User: The target is a predicted DNA-binding protein with a PD1-like DNA-binding motif, from Oscillospiraceae: MPAIMNHKIGRLLAIRLGPGEDLLRGILESCQKYDFQNAALLSGIGSLKEVRIFNECLMSTTGEEIVYGYDQEPRAWGGRQGVMELCSVKGTVYTSPNGKSTHDLHVAFSNSAGTVLGGRLAEGSLVNLTAEIVIGELL

The starting design is a 66-residue minibinder: MSEEEKFLIEQEKPLSDAVRYLKENPELAKDGDQALAAAAMVAYRANGGDDAFIVSVDELRRKVKE

Computed backbone of the complex, before any changes:
């Protein structure tokens, strides 16, 4: 039997992150600013110019983050593609009353060739033009 | 006027836009979280995306029924 948790959505928070903003930090800081102690990302799309992820299926022995970017030579990309599409950022954020956050956020992103990659979102993933994110407060 | 009062006044248009969107798309109001996400995105885009938009789900659902 799966674990079942019933939550009510309290408030919705919609934010837009702009060029050069850190996707993860923007999400965490917004939850902290508005006191969203338990939050779920309901929608998250946009464009990125740098992506940092952990892929636990590929990294079970190393723990190293993987970086993709315009100026990078990422193995999965095979070259420079410019802007990457943020197809999805999803997951949960817990922010304690003292302001410390924990999170489990995953992204899917694509290049101009239509290759889609993904993993657990790491700090340092940078927005290209915009990222539009809707966050629900879990009560 | 306090900063909190100014913030609340500035939320009136996004809330009104979200309510109108849900009234114009009544089947979305029955679909739970997807309808709420769509309403929030509509309100956010109507505001130009420069400010955070925040709304109580209970208030949003209540106003849609009015």
């Amino acid at each position: 039997m799966p674990a079942i948790m019933n939550h009510k959505i309290g408030r919705l928070l919609a934010i837009r992150l702009g060029p050069g903003e850190d996707l993860l930090r923007g999400i965490l800081e917004s939850c902290q600013k508005y006191d969203f102690q338990n939050a779920a990302l309901l929608s998250g799309i946009g464009s990125l110019k740098e992506v940092r992820i952990f892929n636990e299926c590929l990294m079970s022995t190393t723990g190293e983050e993987i970086v993709y970017g315009y100026d990078q030579e990422p193995r999965a990309w095979g070259g420079r593609q410019g802007v990457m599409e943020l197809c999805s950022v999803k997951g949960t954020v817990y922010t304690s009353p003292n302001g410390k956050s924990t999170h489990d956020l995953h992204v899917a992103f694509s290049n101009s060739a239509g290759t889609v990659l993904g993993g657990r979102l790491a700090e340092g993933s940078l927005v290209n033009l915009t990222a539009e994110i809707v966050i629900g407060e879990l009560l | 006027m306090s900063e909190e009062e100014k913030f609340l006044i500035e939320q009136e248009k996004p809330l009104s836009d979200a309510v109108r969107y849900l009234k114009e798309n009544p089947e979305l109001a029955k679909d739970g979280d997807q309808a709420l996400a769509a309403a929030a995105m509509v309100a956010y885009r109507a505001n130009g995306g420069d400010d955070a938009f925040i709304v109580s789900v209970d208030e949003l659902r209540r106003k849609v029924k009015e």

Where do they meet?

Model: Mostly along the target's strands. The binder's third helix covers target Leu12, Ala14, Leu42 and Val134, while its strand and the start of its fourth helix form backbone hydrogen bonds with target Gly10, Leu12 and Ala14. Salt bridges reach target Lys8, Arg16 and Glu132. All structures and outcomes here are computed predictions, not experimental findings.

User: Each step mutates the best design so far, the parent. What does serine in place of Ala52 do?

Model: It scores below the parent. Ala52 sits in a loop against target Tyr34, where a hydroxyl may be less welcome than a methyl group. The variant has no reliable placement to confirm that.

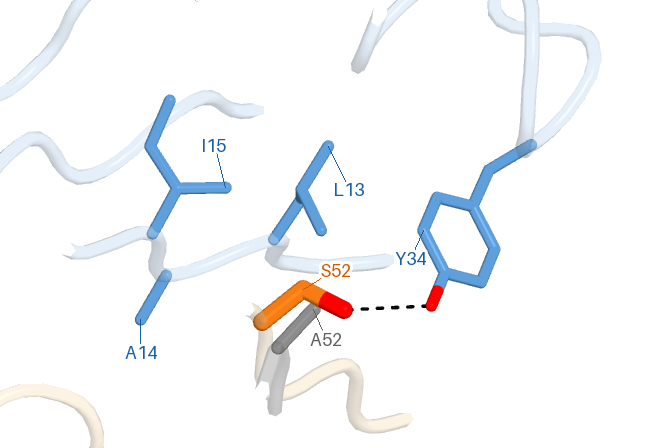
Serine (orange) in place of Ala52 (gray), with target residues including Ile15 and Tyr34 in blue. Here and below, any dashes link polar atoms that lie close in one sampled model; only those that persist from model to model count as bonds in the text.

User: How about isoleucine in place of Met41, proline in place of Arg45 and asparagine in place of Gly49?

Model: That is a poorer predicted binder, with an uncertain position. In the parent, Met41 touches target Glu132 and Val134, Arg45 pairs with Glu132, and the Gly49 backbone bonds to target Arg16. Proline removes the charge and may distort the third helix, but no mutation is tested alone.

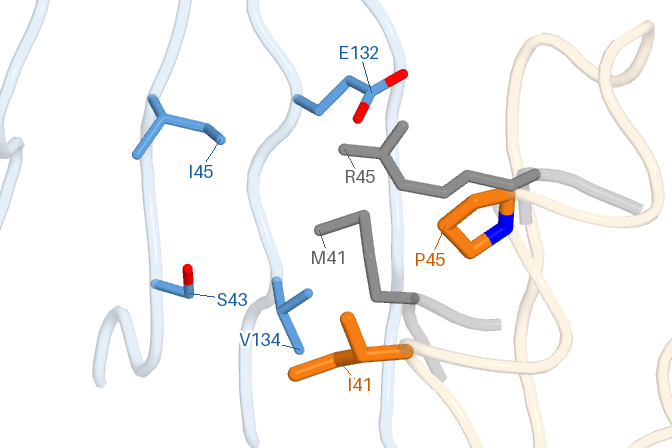
Isoleucine in place of Met41 and proline in place of Arg45, near target Glu132 and Val134.

User: And isoleucine in place of Ala40, glutamate in place of Val55 and asparagine in place of Asp58?

Model: Together they score far below the parent. The original residues meet target Val134, Leu12 and Lys8, respectively, and the new contacts are unresolved. Crowding, a charge beside leucine or a lost salt bridge could each contribute.

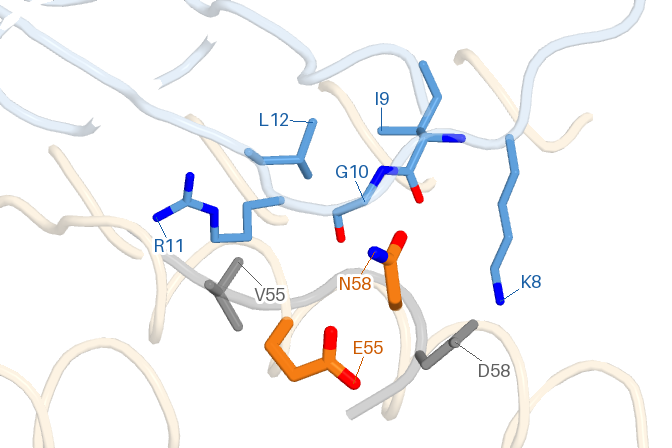
Glutamate in place of Val55 and asparagine in place of Asp58, overlaid on the parent's pose near target Lys8 and Leu12.

User: What about leucine in place of Tyr44?

Model: This is a better predicted binder and becomes the parent. From the third helix, leucine keeps tyrosine's contacts with target Ala14, Ile15, Arg16 and Glu132, and its backbone bonds to Arg16. That arginine also gains a hydrogen bond from the binder's Asp50 backbone and a salt bridge with binder Asp51, while losing its bond to binder Gly49. Binder Ala52 leaves target Tyr34. The smaller hydrophobic side chain may let the neighboring loop settle differently.

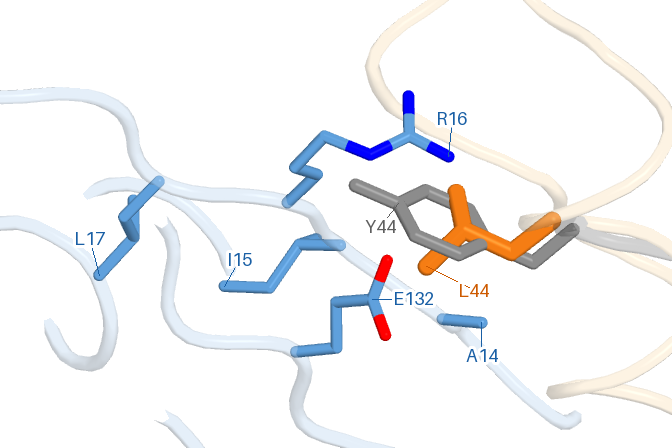
Leucine in place of Tyr44, beside target Ala14, Ile15, Arg16 and Glu132.

User: With Leu44 kept, how does histidine in place of Val57 fare?

Model: It scores far below the parent. The backbone bond to target Gly10 and the contact with target Ile9 survive, but packing against Gly10 and Leu12 disappears. A polar ring seems to fit this hydrophobic spot less well than compact valine.

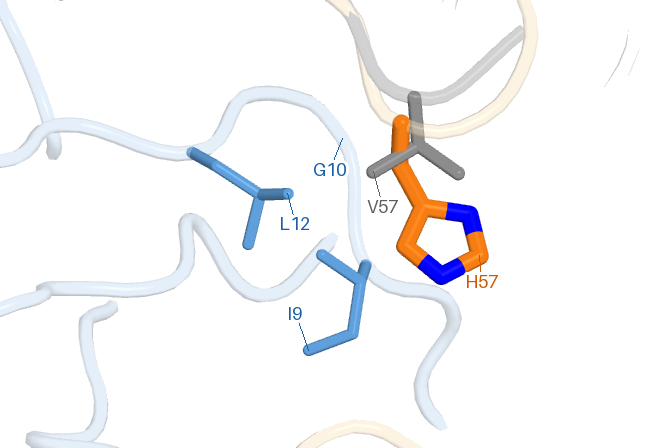
Histidine in place of Val57, with target Ile9, Gly10 and Leu12.

User: And next door, valine in place of Ser56?

Model: The result is a much poorer predicted binder. This strand serine only grazes target Gly10 and Arg11, and the variant cannot be placed reliably, so the contacts leave the drop unexplained.

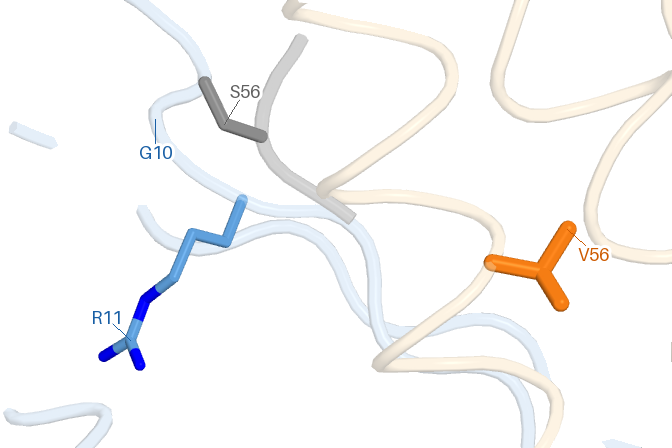
Valine in place of Ser56, overlaid on the parent's pose by target Gly10 and Arg11.

User: What happens with glutamine in place of Phe53?

Model: It scores about level with the parent, which stays. Either residue bonds to target Ala14 through the strand's backbone, which may explain the tolerance. Binder Ala52 regains target Tyr34, while binder Asp33 and Ala37 lose touch with target Ile9 and Leu42, and Leu44 loses its bond to target Arg16.

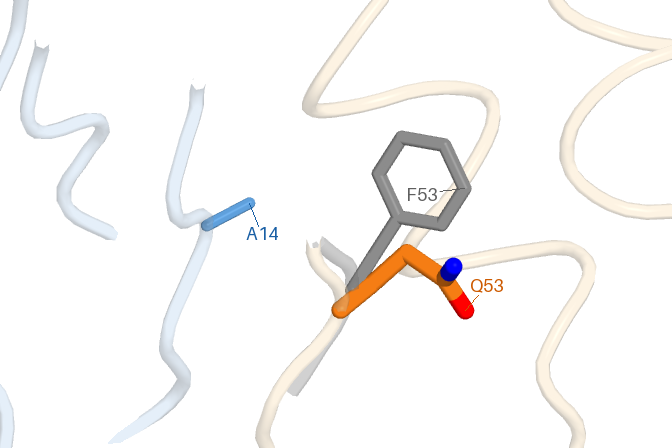
Glutamine in place of Phe53, beside target Ala14.

User: Valine in place of Leu36?

Model: That scores below the parent. Valine still reaches target Leu12 from the third helix, but binder Ala37 loses target Val134, and binder Val55 no longer rests against Leu12. The shorter, beta-branched side chain may shift the helix.

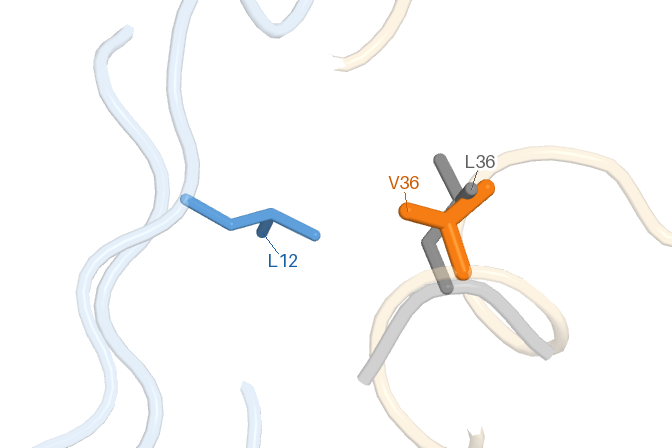
Valine in place of Leu36, beside target Leu12.

User: What about tyrosine in place of Phe53?

Model: It scores above the parent and is carried forward with Leu44. The backbone bond to target Ala14 is unchanged and nothing new appears, so the contacts do not reveal why the added hydroxyl helps.

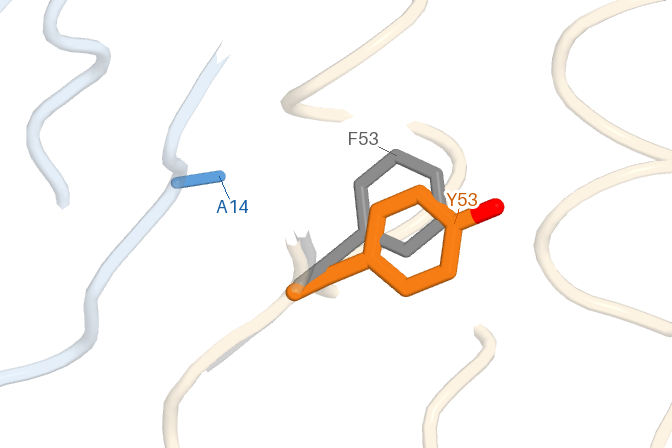
Tyrosine in place of Phe53, beside target Ala14.

User: This step puts phenylalanine in place of Met41, leucine in place of Arg45 and arginine in place of Ser56. How does it compare?

Model: It is a far poorer predicted binder. Phe41 keeps target Glu132 and Val134 and adds target Ile45, but binder Leu45 cannot form the salt bridge to Glu132. Arg56, like serine, only brushes the target. Binder Leu36 loses target Leu12, and binder Ala37 and Ala40 lose Val134. The bulky ring may lift the helix, though the mutations' effects cannot be separated.

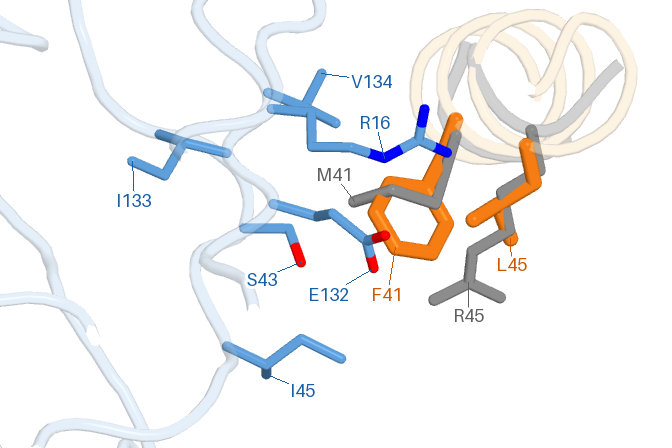
Phenylalanine in place of Met41 and leucine in place of Arg45, near target Ile45, Glu132 and Val134.

User: And isoleucine in place of Asp33, aspartate in place of Leu36 and proline in place of Ala52?

Model: The combination scores above the parent, and all three are kept. Pro52 nestles against target Ile15 and Tyr34, which alanine only skims in the parent. Ile33 retains the contact with target Ile9, now as a hydrophobic partner, while Asp36 hardly reaches target Leu12. Binder Met41 gains target Ile133, binder Ala40 eases off target Val134, and target Arg16 trades its contacts with Leu44 for a bond to the binder's Gly48 backbone. A stiffer loop and a better match to Ile9 may help, but the credit belongs to the set.

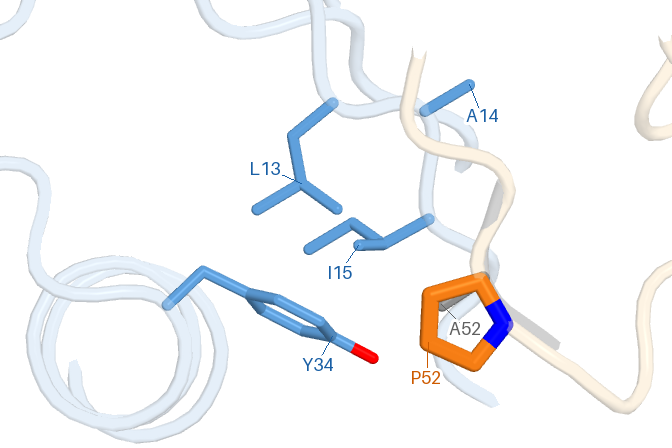
Proline in place of Ala52, near target Ile15 and Tyr34.

User: What does aspartate in place of Leu44 do?

Model: It makes a much poorer predicted binder, with no dependable placement. Leu44 lies against target Ala14 and Ile15, where burying a carboxylate is probably costly, even with target Arg16 nearby.

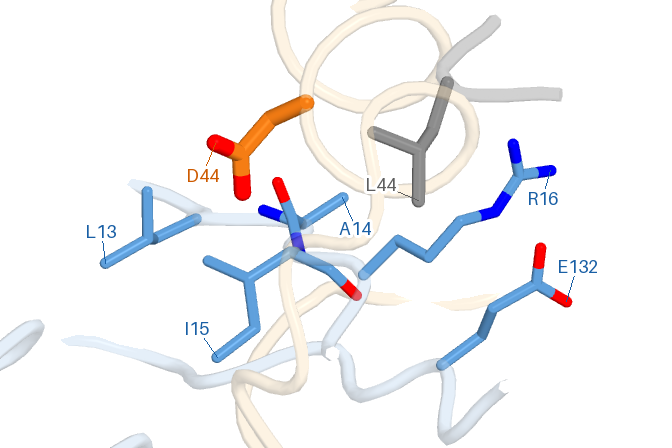
Aspartate in place of Leu44, overlaid on the parent's pose near target Ala14, Ile15 and Arg16.

User: How about glutamate in place of Pro52, phenylalanine in place of Ile54 and glutamate in place of Val55?

Model: This scores far below the parent, and its arrangement is uncertain. In the parent, Pro52 meets target Ile15 and Tyr34, Ile54 meets target Arg11, Tyr34 and Phe36, and Val55 pairs with the target's Leu12 backbone. Added charge and bulk may disrupt this largely hydrophobic stretch, with no single mutation identifiable as the cause.

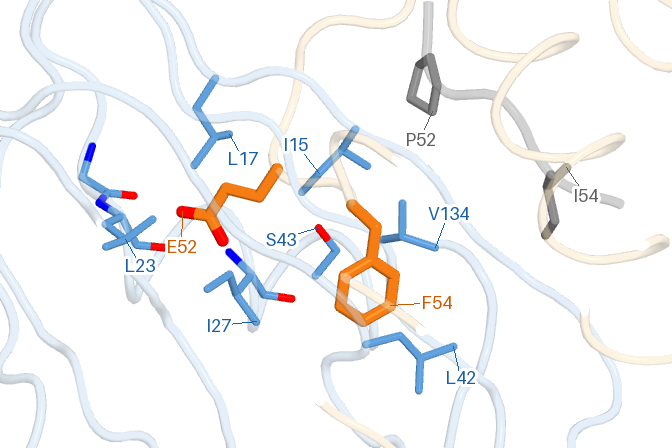
Phenylalanine in place of Ile54 and glutamate in place of Pro52, overlaid on the parent's pose, with target residues including Ile15 and Leu42.

User: Glycine in place of Ala40?

Model: A far poorer predicted binder results. Alanine only lightly touches target Leu12, Ala14 and Val134, and the variant's contacts are unresolved. Glycine's flexibility may destabilize the third helix.

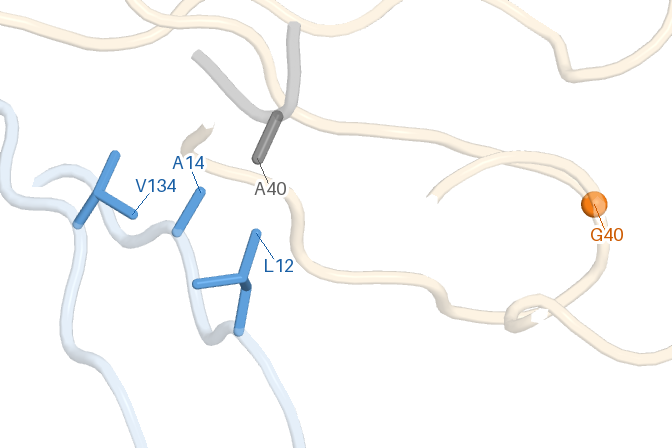
Glycine in place of Ala40, overlaid on the parent's pose near target Leu12, Ala14 and Val134.

User: And arginine in place of Lys23?

Model: It scores about the same, so the parent stays. Neither side chain makes lasting contact with the target from the first helix, and the positive charge is conserved.

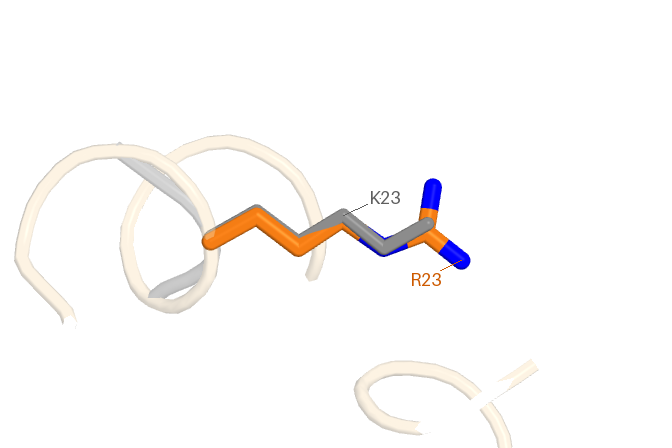
Arginine in place of Lys23, with no target residue close enough to show.

User: What about proline in place of Asp36, isoleucine in place of Val55 and leucine in place of Asp58?

Model: They score far below the parent, with no trustworthy bound arrangement. Asp36 only grazes target Leu12, Val55 bonds to its backbone, and Asp58 pairs with target Lys8. A helix proline and a lost salt bridge are plausible causes, though neither is isolated.

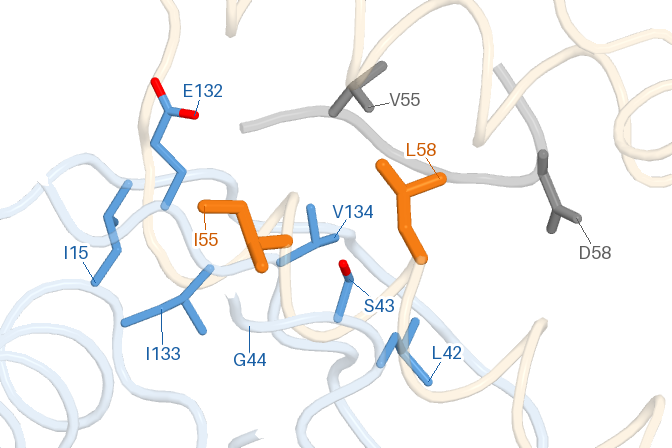
Isoleucine in place of Val55 and leucine in place of Asp58, overlaid on the parent's pose, with target residues including Leu42 and Val134.

User: Proline in place of Ala37?

Model: That is a much poorer predicted binder. Alanine fits against target Leu42 and Val134. Proline may bend the third helix there, although the variant's position is too uncertain to tell.

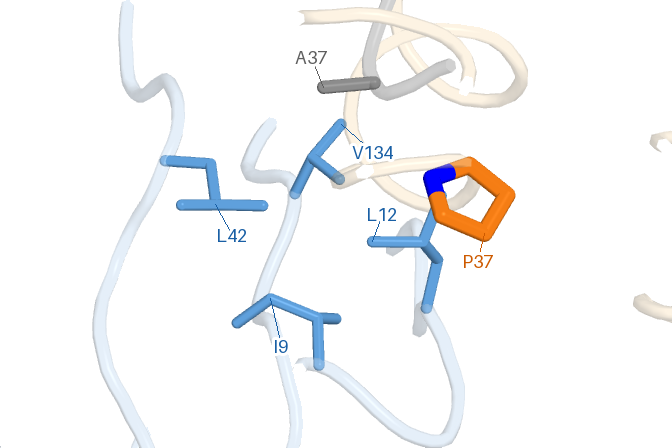
Proline in place of Ala37, overlaid on the parent's pose near target Leu42 and Val134.

User: Which design is best overall?

Model: The one carrying Ile33, Asp36, Leu44, Pro52 and Tyr53, a far better predicted binder than the start, with a confidently modelled interface: MSEEEKFLIEQEKPLSDAVRYLKENPELAKDGIQADAAAAMVALRANGGDDPYIVSVDELRRKVKE

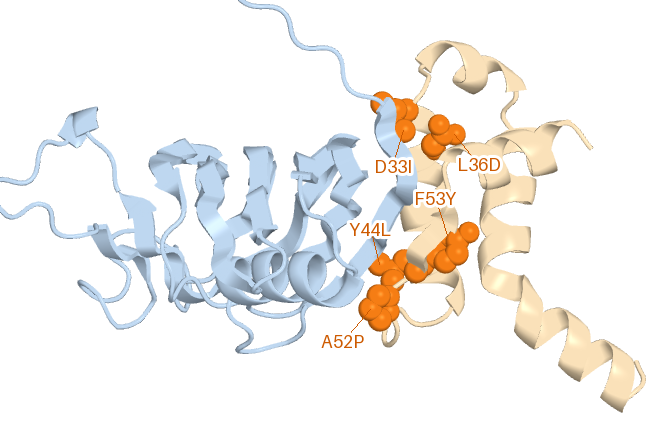
The final complex, with the target pale blue, the binder pale orange and side chains that differ from the start as orange spheres.

User: What does this target want from a binder?

Model: The predictions favor an intact helix against the target's hydrophobic strands. On the binder, that means small Ala37 by target Leu42 and Val134, alanine at 40, and leucine at 44 by target Ala14 and Ile15. Flexible Met41 and the salt bridges from Arg45 to target Glu132 and Asp58 to target Lys8 look worth keeping, as do Ile33 and Pro52, though all are judged largely from combined mutations.

They also favor backbone pairing with target Gly10, Leu12 and Ala14, from a binder segment with tyrosine at 53, serine at 56 and aliphatic side chains at 54, 55 and 57. They disfavor valine at 36 or 56, proline at 37, glycine at 40, aspartate at 44, serine at 52 and histidine at 57, along with both combinations that put glutamate at 55.